Side-chain edits in a nanobody modelled against a bacterial EIIA protein

The target was the EIIA component of a bacterial ascorbate-specific PTS system.

Target sequence: MLLQDILDNHLTSYHTSFSTWQEAIQGCGETLIQEGFIDERYVEAIIQCVTEYGPYIVLVKDVAMPHSTLGAEGVYKTGIGFMKVETPVVFDEHDREKDARLFFTLAAVNSDQHLENMMQLSELLMNEEIVRDLLEVQNDDDLRKVIEKYN

Starting nanobody, numbered sequentially along the chain: QVQLVESGGGLVQAGGSLRLSCAASGRTLVLLAMGWFRQAPGKEREFVAAITSRGGTTYYADSVKGRFTISRDNAKNTVYLQMNSLKPEDTAVYYCAAALLSSGLTPPQFYHYWGQGTQVTVSS

Here is the predicted structure of the unmutated complex.
Amino acid sequence: MLLQDILDNHLTSYHTSFSTWQEAIQGCGETLIQEGFIDERYVEAIIQCVTEYGPYIVLVKDVAMPHSTLGAEGVYKTGIGFMKVETPVVFDEHDREKDARLFFTLAAVNSDQHLENMMQLSELLMNEEIVRDLLEVQNDDDLRKVIEKYN
Amino acid sequence: QVQLVESGGGLVQAGGSLRLSCAASGRTLVLLAMGWFRQAPGKEREFVAAITSRGGTTYYADSVKGRFTISRDNAKNTVYLQMNSLKPEDTAVYYCAAALLSSGLTPPQFYHYWGQGTQVTVSS
């Protein structure tokens, strides 16, 4: 199960707020860096892509999927990180449908594993009840309760 | 593995209409964002139209706004491009493309799956 794997790999984080979306993207990479999945080059690449193409990483209101379109430089292991932010992160002051509170950061060492990450995340996000419950999560114990409820 | 199959291309006179279809098959459990691109001989592939995974928002290139309509039938995993008031400059191979969980719908690098293309020829 995707959420259990995130928890088992120690790839969860929880924050009250960030001043900028760039700082939020840096934040969503912190556990992935600490656990050896990526380095700072991958985080920089994500920021570069969002700067160039706009907030393509925001799928729906409240949910972002940080990833780079520039390949796998700075990625050492394949995995997904989870970050919850209590105050919505604003990507575009003129389009608040791009605000996000849930961040699923995708790291993959190749294209096939990237697509598998996206497919797993798609299956999770299809369940709107899971997404609503995740918006209430504030720590790993809350996340464990969500995992149990949908097992 | 998602496969995309376009249909509905052909020869049409200027001012006429065609309806392109793109069926997605294989692993169909994911709501796909869908797009149409086109490529004329000697030119780069260009964006035509796109529709979000839930069908709530559509996007069009300026050159086709008001003439082309993208729509989808989620029960059939099929997207359509209704092309009206066709012009000779619309002549191209039209490609269907699909993106997993992407809101970036205009750049072609955001699309993960591509069809083989269908020829549309508009005679003057």

All structures and binding outcomes described here were computed rather than measured.

The first mutant, Leu29Ala in CDR1, was predicted to leave the nanobody a stronger binder. The leucine had made no lasting contact, and the alanine only grazed the target's Met126. Next to it, however, Val30 settled against target Met119 and Glu123, while Leu101 in CDR3 exchanged target Met65 for Tyr56. Removing bulk may have let CDR1 sit closer. This mutant became the template, the best design so far and the basis for further edits.

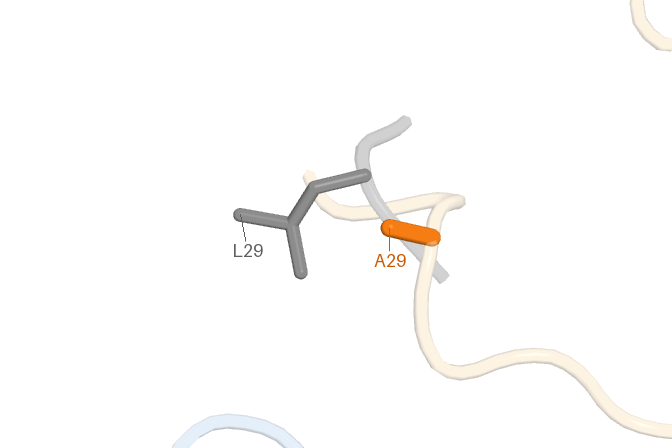
Leu29Ala, with the old binder overlaid on the new pose and no target residue near enough to draw; close-ups show old side chains in gray, new ones in orange and target residues in blue. The close-ups each come from a single predicted structure, whose polar contacts are dashed; some don't hold up in repeat predictions, and the text doesn't count them.

Phe110Val, in CDR3, destabilized the modelled complex. The phenylalanine had lain against the target's Tyr53, Tyr56 and Thr69, whereas valine reached only Tyr56, and the binder's Gln109 lost its hydrogen bond to Tyr53. New contacts from Ser103 did not compensate, suggesting that this aromatic patch favored a large ring. Phe110 was kept.

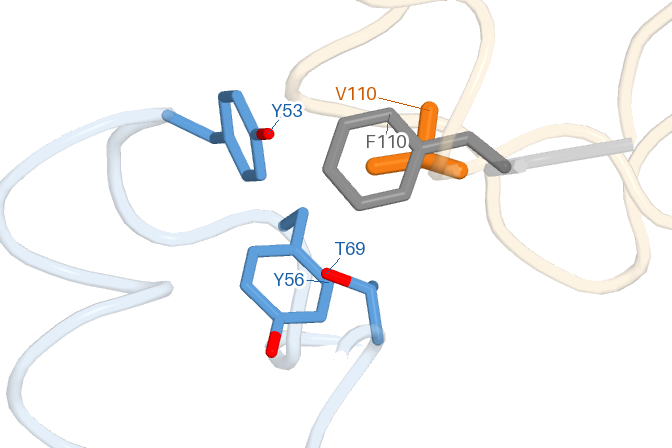
Phe110Val beside target Tyr53, Tyr56 and Thr69.

The predicted effect of Val30Pro together with Ser53Leu was an improvement on the template. Proline kept the valine's contacts with target Met119, Ser122 and Glu123 and added Met126, which the binder's Ala29 now also engaged. Its ring may have stiffened CDR1 against this helix. Binder position 53, in CDR2, made no consistent contact before or after, although the pairing prevented credit from going to either edit alone. Both were carried forward.

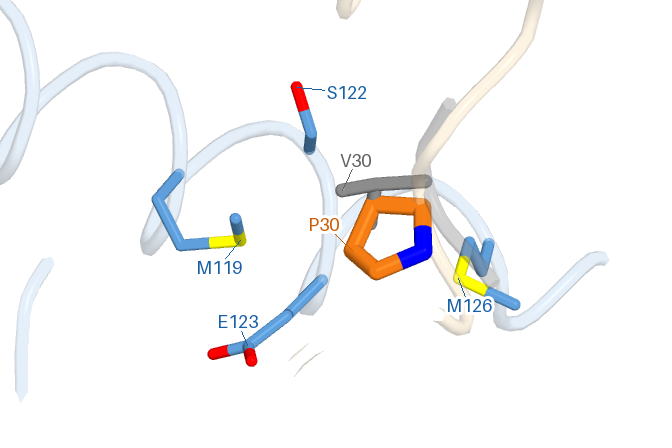
Val30Pro beside target Met119, Ser122, Glu123 and Met126.

Given Arg54Val and Leu101Phe, the model expected greatly diminished binding. In CDR2, the arginine's faint contact with target Val60 disappeared. In CDR3, the phenylalanine retained the leucine's contact with target Met118 and extended to Leu59, Met65 and His67. The broader contact did not explain the loss, which could have come from either edit, and neither was adopted.

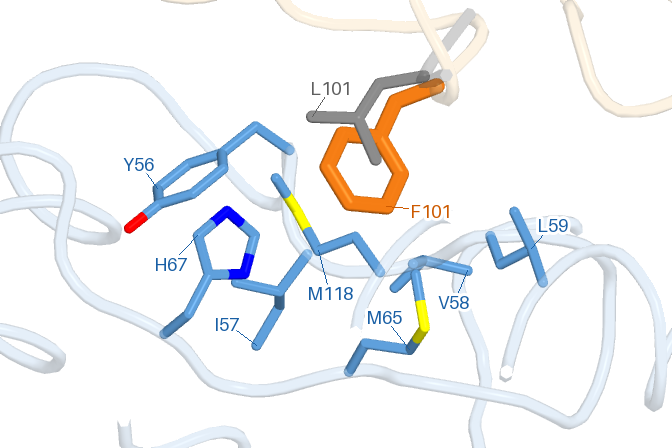
Leu101Phe among target residues including Leu59, Met65, His67 and Met118.

With Arg27Ser and Ser102Phe, predicted affinity fell far below that of the template. Arg27 in CDR1 had formed salt bridges with target Glu116 and Glu123 and rested on Met119, while Ser102 in CDR3 had only brushed Leu59. The mutant could not be placed reliably, so its contacts were unknown. Loss of the positive charge and crowding by the new ring were both plausible causes. The template stood.

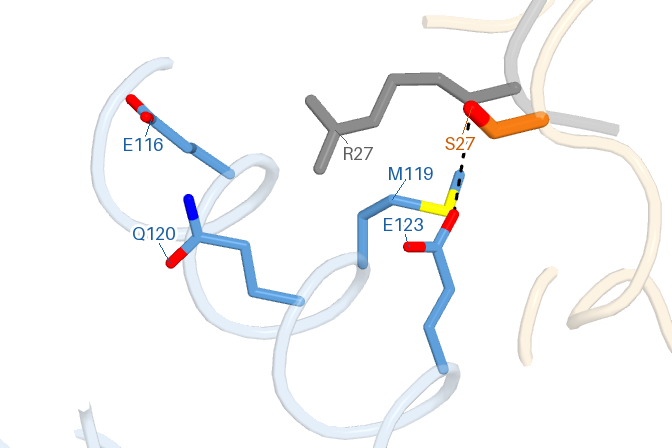
Arg27Ser with target Glu116, Met119, Gln120 and Glu123.

The Ser103Asp mutant was about equal to the template in predicted binding. This CDR3 serine had lightly touched the target's Pro55, Tyr56 and Lys98; aspartate leaned on Tyr56 and formed a salt bridge with Lys98. The cost of stripping water from the charged groups may have offset their attraction. Serine was retained.

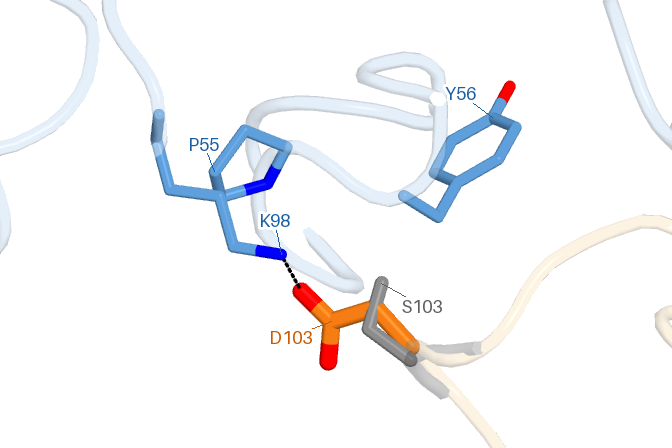
Ser103Asp near target Pro55, Tyr56 and Lys98.

Arg27His with Leu101Ile left the nanobody a much weaker binder in the prediction. Histidine still met target Met119 but, being shorter and mostly uncharged, made no salt bridge to Glu116 or Glu123. Isoleucine contacted target Tyr56 in place of Met118, and the binder's Pro30 slipped from Ser122 and Met126. New hydrogen bonds from Ser102 and Ser103 to the target backbone apparently could not replace these losses. The pair was discarded, with neither edit's share resolved.

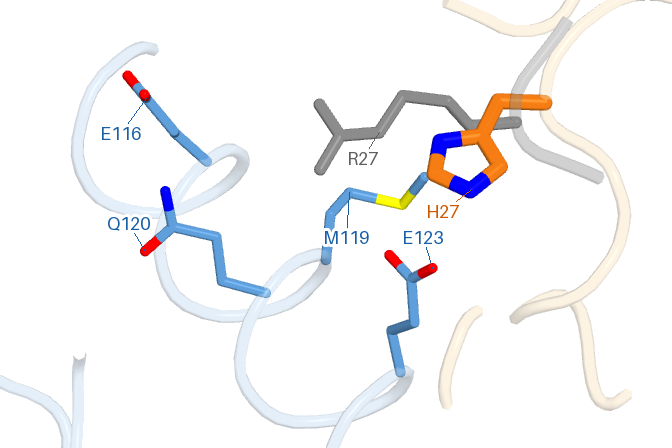
Arg27His with target Glu116, Met119, Gln120 and Glu123.

The computed outcome of Leu100Tyr, in CDR3, was a less stable complex. Tyrosine preserved the leucine's contacts with target Met118 and Met119 and added Leu115, and hydrogen bonds appeared elsewhere. However, the binder's Arg27 lost its salt bridge to Glu116, and Ala29 parted from Met126. The larger ring may have nudged CDR1 out of position, and Leu100 remained in the template.

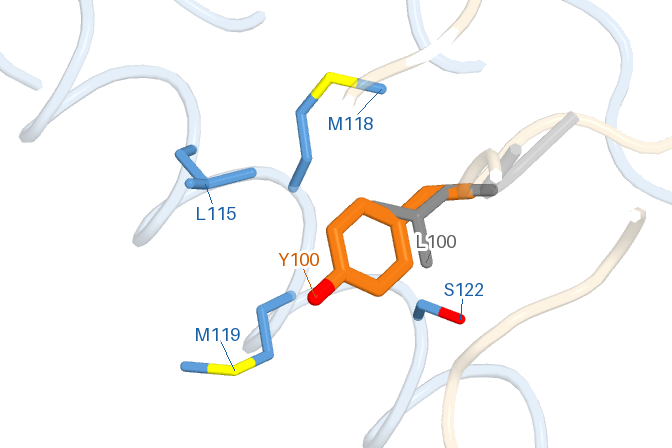
Leu100Tyr beside target Leu115, Met118, Met119 and Ser122.

The effect of Leu32Trp on predicted binding was a large reduction. This CDR1 leucine had rested against target Leu59. Tryptophan did the same, reached Val60 and formed a hydrogen bond with Ser122, while target Met126 lost the binder's Ala29 and gained Arg54. These contacts offered no clear explanation, though the indole may have been too bulky for the site. The edit was dropped.

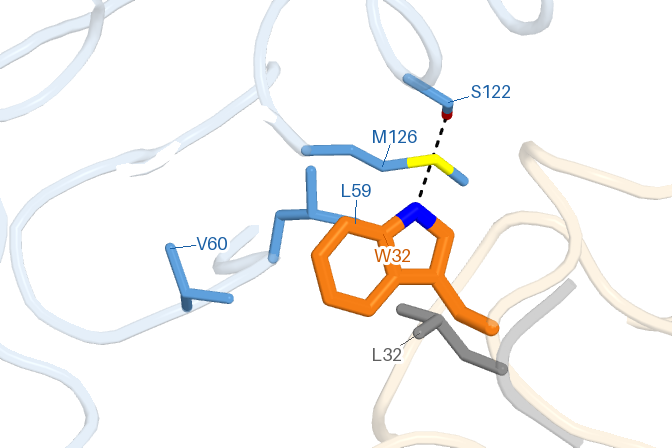
Leu32Trp with target Leu59, Val60, Ser122 and Met126.

For Phe110Thr combined with Tyr113Trp, both in CDR3, the model expected far poorer binding. Threonine held none of the phenylalanine's contacts with target Tyr53, Tyr56 and Thr69, whereas tryptophan covered Leu115 and Met119 as the tyrosine had. The binder also lost contacts with Met118 and Met126. The earlier valine result pointed to position 110, although the tryptophan could have contributed. The template was unchanged.

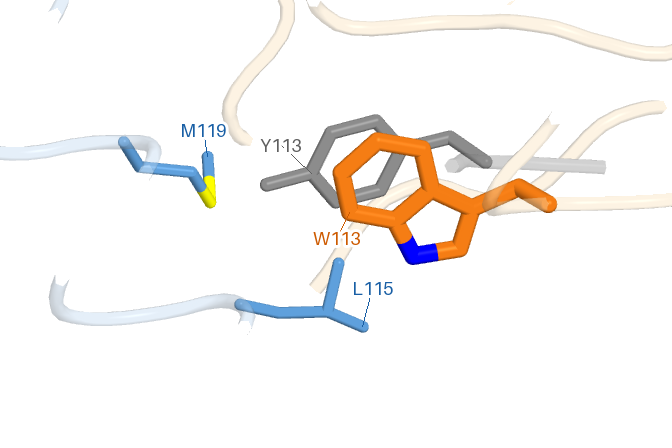
Tyr113Trp beside target Leu115 and Met119.

With Gly104Val and Pro107Lys in CDR3, predicted affinity rose above that of the template. Valine met the target's Tyr53, which glycine had not, while lysine gave up the proline's contact with that same ring. Nearby, the binder's Leu101 gained target Leu59, and Ser103 settled on Tyr56 and formed a hydrogen bond with Lys98. Replacing a glycine and a proline alters the shapes a backbone can adopt, so the loop may have found a closer fit. This mutant became the template.

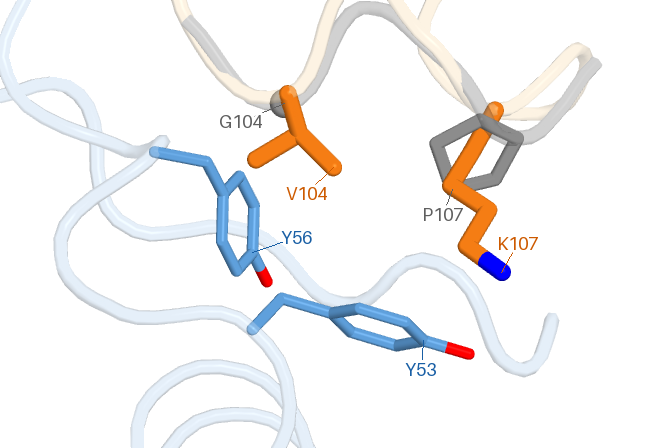
Gly104Val and Pro107Lys near target Tyr53 and Tyr56.

The Val104Ala mutant was essentially no different from the new template in computed binding. Alanine lost the valine's contact with target Tyr53, so that contact was unlikely to have driven the preceding gain. The benefit more probably came from replacing the glycine, from Pro107Lys, or from both. Val104 was kept.

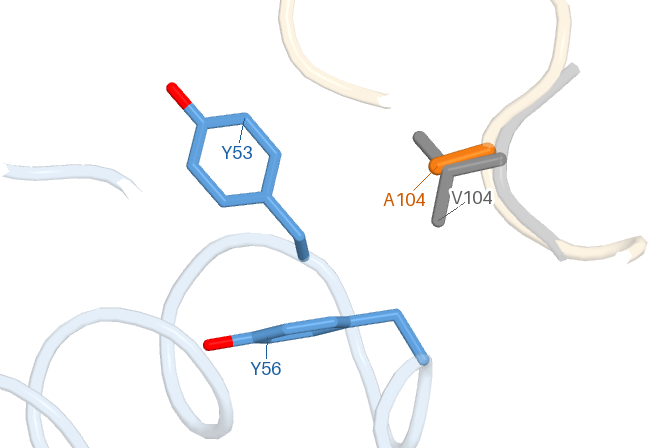
Val104Ala near target Tyr53 and Tyr56.

Arg27Ile with Phe110Leu was predicted to leave a far weaker binder. Isoleucine lost the arginine's salt bridges and its contact with target Met119. Leucine still reached target Tyr53 and Tyr56 but not Thr69, and the hydrogen bond from the binder's Gln109 to Tyr53 disappeared. Hydrophobic bulk seemed a poor substitute for charge or an aromatic ring, though the edits could not be weighed separately. Neither was retained.

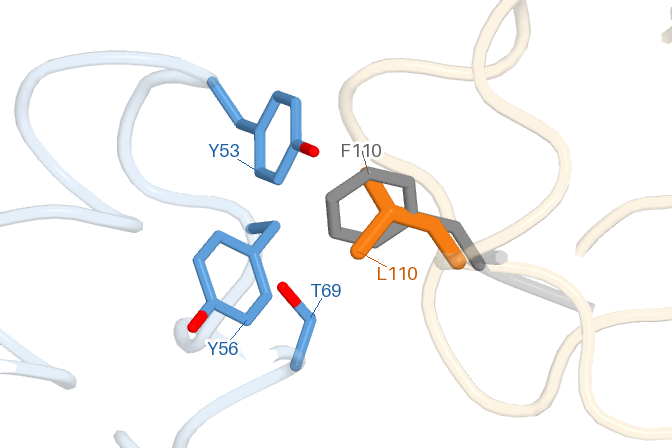
Phe110Leu beside target Tyr53, Tyr56 and Thr69.

Ser103Pro strongly destabilized the predicted complex. Proline kept the serine's contact with target Tyr56 but could not form its hydrogen bond with Lys98. Since aspartate had been tolerated in an earlier template, the position appeared to favor a polar partner for the lysine, although proline may also have strained the loop. Ser103 stayed.

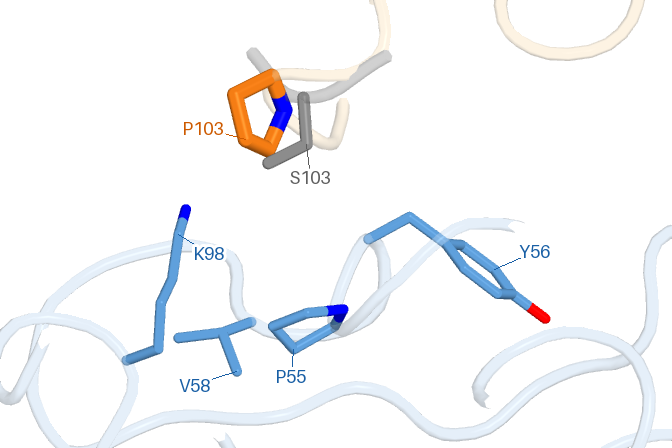
Ser103Pro with target Pro55, Tyr56, Val58 and Lys98.

The modelled effect of Arg54Ile with Tyr113Asp was a large reduction in binding. Arg54 had only skimmed target Met126, whereas Tyr113 had covered Leu115 and Met119. No dependable placement emerged for the mutant. A carboxylate would be ill suited to that hydrophobic patch, but Arg54 had also been replaced in an earlier unfavorable pair, so its loss could not be dismissed. Both edits were set aside.

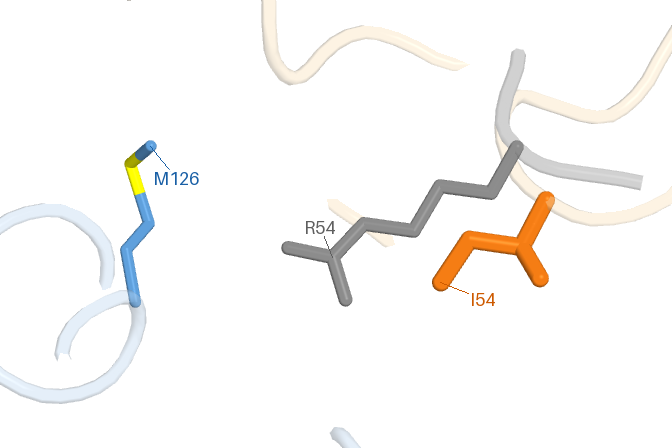
Arg54Ile near target Met126, with the mutant overlaid on the earlier design's pose.

The best design overall carried Leu29Ala, Val30Pro, Ser53Leu, Gly104Val and Pro107Lys. Its interface was modelled with confidence, and it was predicted to bind far better than the starting nanobody.

Final sequence: QVQLVESGGGLVQAGGSLRLSCAASGRTAPLLAMGWFRQAPGKEREFVAAITLRGGTTYYADSVKGRFTISRDNAKNTVYLQMNSLKPEDTAVYYCAAALLSSVLTKPQFYHYWGQGTQVTVSS

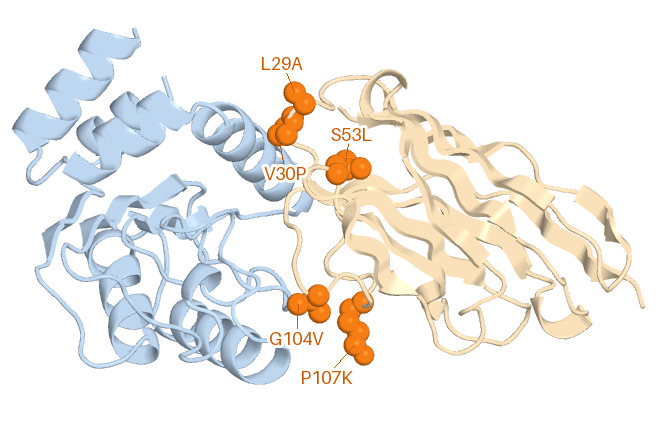
The final complex, with the target in pale blue, the binder in pale orange and side chains that differ from the start as orange spheres.

Taken together, the predictions favored a binder that covered two regions of the target. Along the helical face from Leu115 to Met126, they favored arginine at binder position 27 to pair with Glu116 and Glu123, compact residues at 29 and 30, and Leu100, Leu101, His112 and Tyr113 over the leucine and methionines. Around target Tyr53, Tyr56 and Lys98, they favored phenylalanine at binder position 110, supported by the Gln109 hydrogen bond, and a small polar residue at 103. Position 104 accepted valine or alanine alongside Lys107.

The predictions disfavored shrinking Phe110, placing proline at 103, and substituting large aromatics for Leu32 or Leu100. Replacements of Arg27, Arg54, Leu101, Ser102 and Tyr113 also fared badly, but were seen only in paired edits. Added contacts were not in themselves a sign of better predicted binding, and the favored designs were those that refitted the loops while preserving the charge pairing and the aromatic packing.